Biochemist: Which surface of the target, a Bdellovibrio TfoX N-terminal domain-containing protein, does this minibinder cover?

Target: MKQFENRWIFEFFEEKSDAIIKSMFGGLALYYQGQLKMLLSENAGDYSYRGKEYDFEVWNGVLIATDRIHHESLLKQFPFLVNHPVLPKWLYLPFTFEGWEERIEMITRLVRSADPRVGVWPQEKSRKKTKKKSVKKLVKKKVAKKSVSKSKKPAKRH

Starting binder: HLTEEEEDAIKAEEVAEEIIEFIKKNGKNYMYLRSLMTELEFLGATSEQVERVRKALLEYSDDEKIIELYEALKEAHQYERFLAGEDN

Predicted structure:
Amino acid sequence: MKQFENRWIFEFFEEKSDAIIKSMFGGLALYYQGQLKMLLSENAGDYSYRGKEYDFEVWNGVLIATDRIHHESLLKQFPFLVNHPVLPKWLYLPFTFEGWEERIEMITRLVRSADPRVGVWPQEKSRKKTKKKSVKKLVKKKVAKKSVSKSKKPAKRH
Amino acid sequence: HLTEEEEDAIKAEEVAEEIIEFIKKNGKNYMYLRSLMTELEFLGATSEQVERVRKALLEYSDDEKIIELYEALKEAHQYERFLAGEDN
């Protein structure tokens, strides 16, 4: 199993019955009190996503689960955070940022206090079945429009 | 005036197709595929979208590390749904 050098950031949660620390998404995820709170990612060498270059590594730091409605408040309190390049609803603290170890401890204290600005319910992606029917209709319409404009031809059989 | 969920669902389909096209062209950039697959899951990928990506990997890729990356994404997808079911 992959060892994480910075697993120490989750030390408070290791013995909590309402915490789960699990390898996911190529990193180490913290679920606390039913919500996904943080993702520790230790994958160096990648500074880009979708043709944009960043001054920090995209998957070498700590991701903080939140929603866009909390960004203004969180970034005012923690101006050292950035939006994650791949998951822009989440905030991010790269390991290369000055004082990241002290700063992540500020964030973990926030998580320990159950601050409502941090955490995403797993259900938020799947609990809106009625809206899913509506959205599938929109997706199907948009995909069909793209197929027509791209003129996708059936592959010829051998 | 699309809702955020509606925008995410449309983008999820676009990302799934992007992954498939990249694999078909023998794309082997591990970290790029990892980013795309992670984005797909966080956009709320359906099981149908995940299955299409899997089929493309099995048909067009012989790269063992890329296949392992997909299996890790599938495990995360299943675990998130398991947690969602346990919160009834």

Structural biologist: A patch of aromatic and aliphatic side chains, bordered by lysines and arginines. All structures and binding changes here are computed, not measured.

Biochemist: Would E13R/E18I bind any differently from the start?

Structural biologist: Yes, far more weakly, by prediction. Binder E13 originally touches target V139, and E18 pairs with target R50. No reliable pose emerges, but removing acids beside a basic surface plausibly hurts.

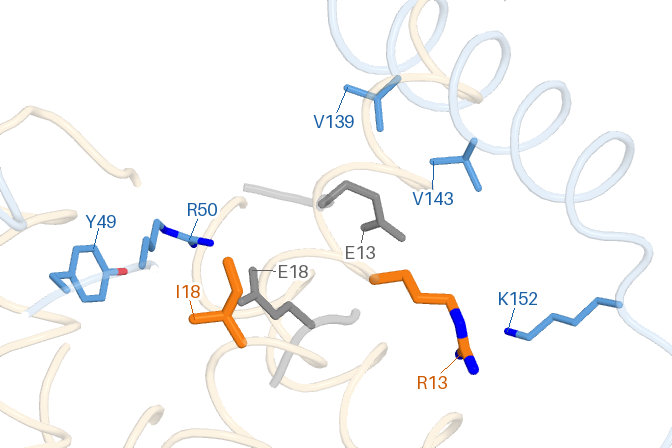
E13R/E18I overlaid on the earlier pose near target R50 and V139, with old side chains gray, new ones orange and target residues blue. Dashes in these pictures mark polar contacts in a single prediction; a bond that most other predictions lack is treated as absent in the text.

Biochemist: If we make A9W/E39Y, do we lose affinity?

Structural biologist: Yes, predicted affinity falls sharply. Position 9 moves from target V135 to V139. Tyrosine loses E39's hydrogen bond to target Y49 and salt bridge to R50, perhaps the costlier change.

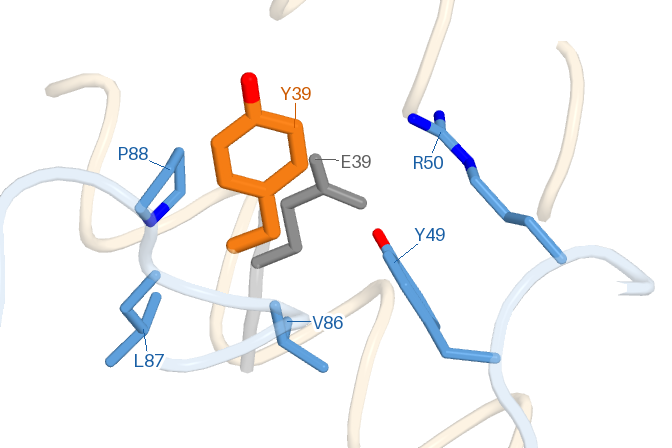
E39Y beside target Y49, R50 and V86.

Biochemist: Can the L2Y/R34Q/D87N variant out-bind the start?

Structural biologist: Yes, it is predicted to, and becomes the current lead. Y2 rests against target L138 and K142, possibly outweighing position 34's lost hydrogen bond to the target's F25 backbone. Binder position 87 makes no lasting contact either way.

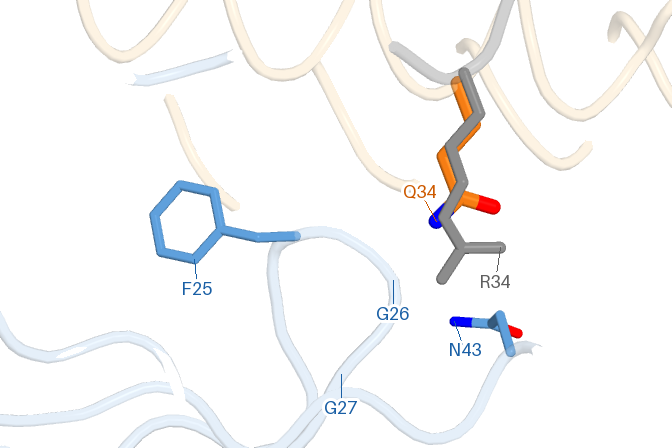
R34Q near target F25, G26 and N43.

Biochemist: What verdict would you give Y2L/M31R/E80W?

Structural biologist: Unfavourable; modelled binding goes down. Position 2 lets go of the target, and R31 trades target W59 for N43. W80 exchanges a hydrogen bond to target Y31 for packing against target M24, L36 and P122. No single swap can be blamed.

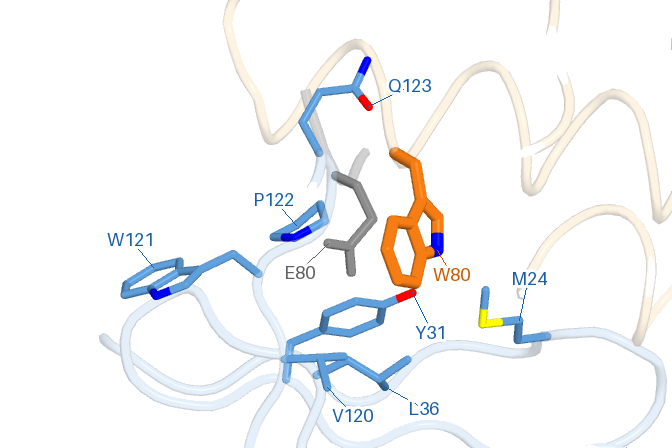
E80W among target M24, Y31, L36 and P122.

Biochemist: Would E14Q/Y32V likely compromise the binder's hold?

Structural biologist: Yes, severely, in the prediction. Position 14 has no stable contact in the current lead or this variant. Valine apparently cannot reach target Y49 as Y32's ring does, and binder E39 also stops packing there.

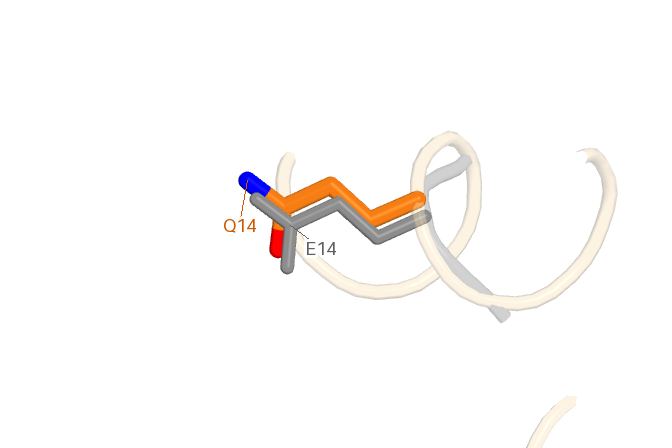
E14Q, with the old binder overlaid on the new pose and no target residue close enough to draw.

Biochemist: Is the binder worse after S35I/E39I/A76Y?

Structural biologist: Yes, it is predicted to bind far worse, with no dependable pose. Isoleucines cannot reproduce the hydrogen bonds from S35 and E39 to target W59 and Y49, and tyrosine may crowd target F25 where A76 fits.

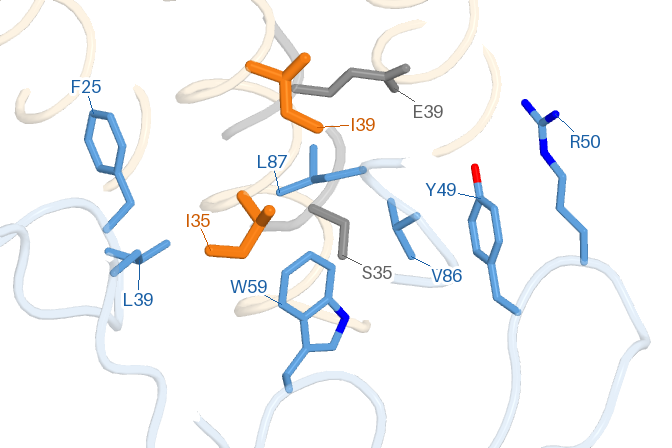
S35I/E39I near target Y49, R50 and W59.

Biochemist: Would D8W/A76F bind any differently from the current lead?

Structural biologist: Yes, much more weakly, as modelled. W8 lies against target K89 but forfeits the salt bridge. F76 touches target M24 and F25, yet the binder shifts and its Y2 loses its packing, suggesting the added bulk fits poorly.

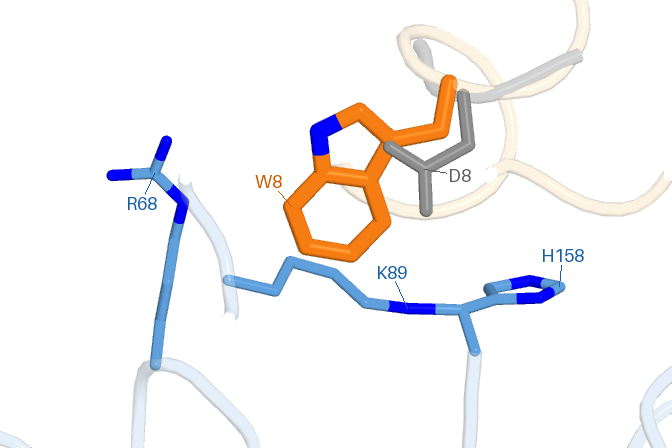
D8W near target R68 and K89, with the old binder overlaid on the new pose.

Biochemist: If we make Q34R/E41H, do we lose affinity?

Structural biologist: No, we gain predicted affinity, and this becomes the current lead. The restored R34 hydrogen-bonds to the backbone of target F25. H41 touches that residue as glutamate did, and binder A72 and L73 now join it while F42 moves to target M24. Either swap could be responsible.

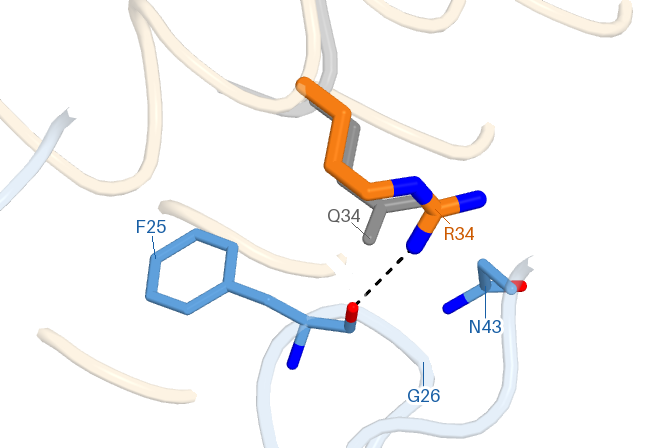
Q34R beside target F25, G26 and N43.

Biochemist: Can Y2L/M31E/L36N out-bind the current lead?

Structural biologist: No, it falls far short in the prediction. L2 only grazes target L138, E31 loses target W59, and N36 leaves target Y49 to hydrogen-bond with R50. Polar groups seem poor substitutes for this hydrophobic packing.

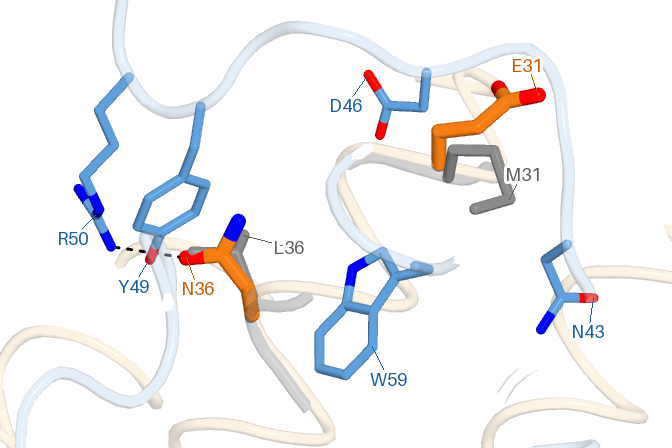
M31E/L36N near target D46, Y49, R50 and W59.

Biochemist: What is your verdict on E4W/E39W/A72E?

Structural biologist: Unfavourable; computed binding drops. Both tryptophans find packing, but E4's salt bridges to target R68 and K89 disappear, as does E39's to R50. E72's new hydrogen bonds to the target backbone at F25 and G26 apparently cannot compensate.

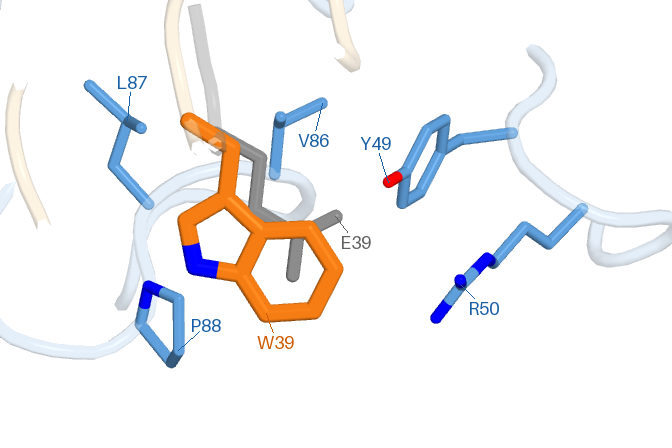
E39W beside target R50, V86, L87 and P88.

Biochemist: Would Y32E/L43E/A72F likely compromise the hold?

Structural biologist: Yes, a much looser hold is expected. E32 still touches target Y49 and hydrogen-bonds to R50's backbone, while F72 meets target F25 and G26. Position 43 has no lasting target contact, so charge there might disturb the binder's fold. These contacts alone don't explain the drop.

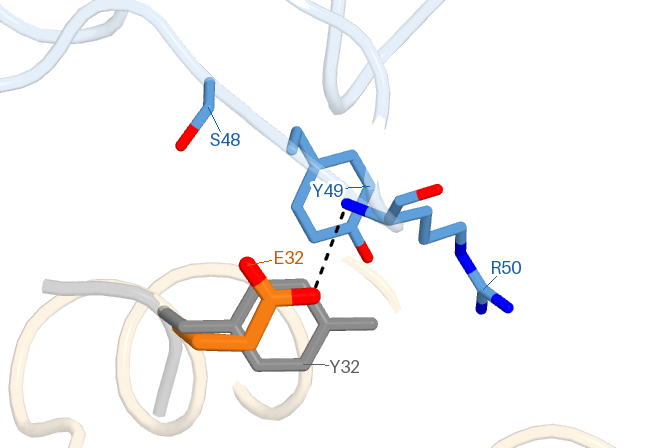
Y32E near target S48, Y49 and R50.

Biochemist: Is S35L/T38F/F42N a worse binder than the current lead?

Structural biologist: Yes, far worse, by prediction. L35 loses serine's hydrogen bond to target W59, F38 puts a large ring against target F25 and W59, and N42 gives up target M24 and L36. Helix 2 probably fits this hydrophobic patch less well.

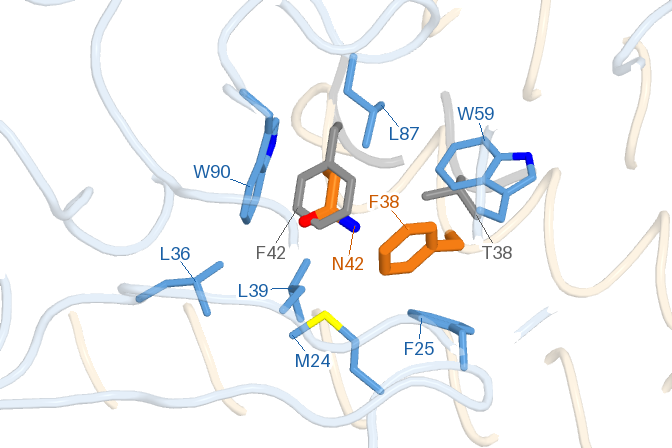
T38F/F42N among target M24, F25, W59 and W90.

Biochemist: Would Y2L/L69E/E80W change binding?

Structural biologist: Yes, predicted binding strengthens, making this the current lead. W80 nestles against target M24, L36 and P122 and hydrogen-bonds to Y31. L2 and E69 hardly engage the target, so tryptophan is the likeliest contributor. Since Y2L/E80W fares worse alongside M31R on an earlier lead, context seems to matter.

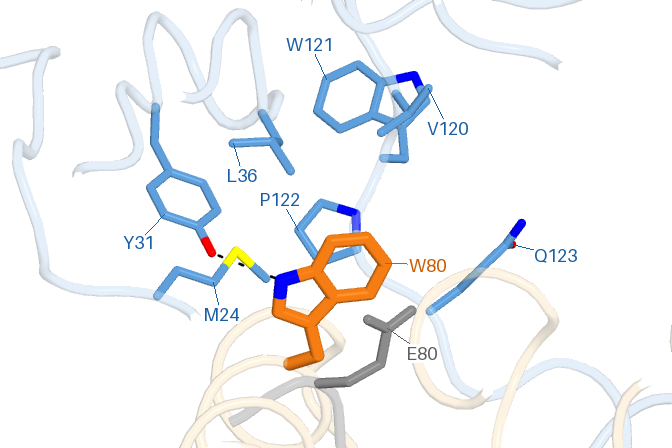
E80W beside target M24, Y31, L36 and P122.

Biochemist: Does T38M/H41F/A84S cost us affinity?

Structural biologist: No, predicted affinity is about the same, and the current lead stays. M38 keeps target F25 and W59 but loses L87, F41 keeps target M24 and F25, and S84 meets target Q123. Largely preserved packing may explain the tie.

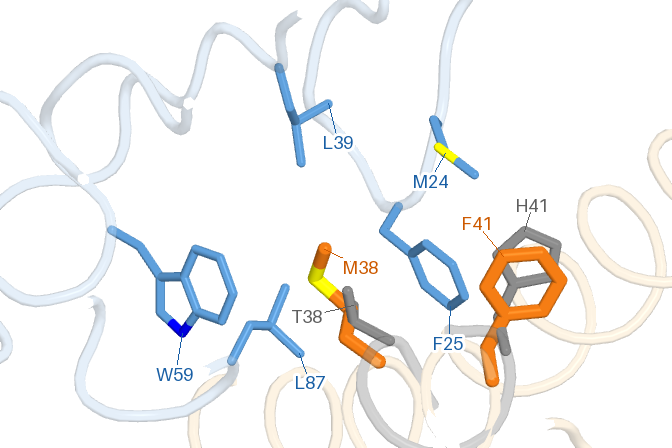
T38M/H41F near target M24, F25 and W59.

Biochemist: Can E14D/R81K out-bind the current lead?

Structural biologist: No, it roughly ties in the prediction and is not kept. Both swaps preserve charge. E14's glancing contacts around target K142 and R81's packing against target E124 vanish, suggesting they contribute little.

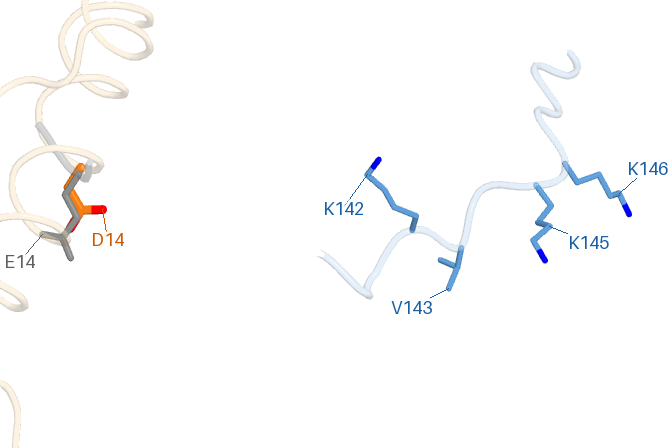
E14D near target K142, V143 and K146.

Biochemist: Which design comes out best?

Structural biologist: The one carrying E41H/L69E/E80W/D87N relative to the start, with far better predicted binding and a confidently modelled interface: HLTEEEEDAIKAEEVAEEIIEFIKKNGKNYMYLRSLMTELHFLGATSEQVERVRKALLEYSDDEKIIEEYEALKEAHQYWRFLAGENN

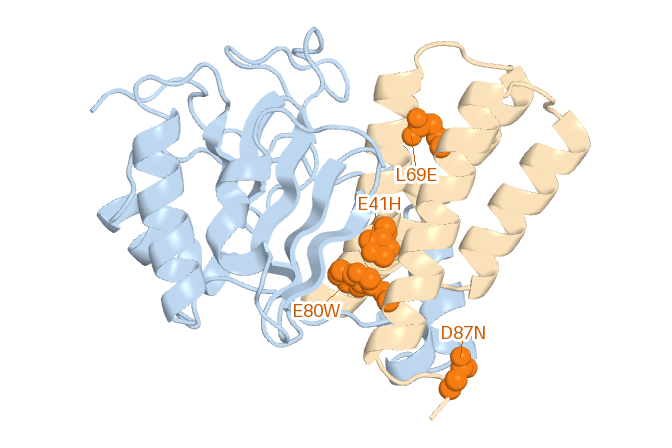
The final complex, with the target pale blue, the binder pale orange and side chains that differ from the start as orange spheres.

Biochemist: So what does this target want from a binder?

Structural biologist: The predictions favour a close-fitting helix 2. Binder M31, Y32 and L36 supply hydrophobic packing against target W59 and Y49, small S35 hydrogen-bonds to W59, and aromatic F42 covers target M24, L36, L87 and W90. Around target F25, they favour binder R34, threonine or methionine at 38, histidine or phenylalanine at 41, and small A76. Tryptophan at 80 can suit the patch beside target Y31.

At the rim, they favour acids at binder 4, 8, 18 and 39, facing target R68, K89 and R50. They argue against replacing those acids, enlarging 35 or 76, or putting small or polar side chains in place of the hydrophobic anchors. Every variant combines swaps, so each single-position preference remains an inference.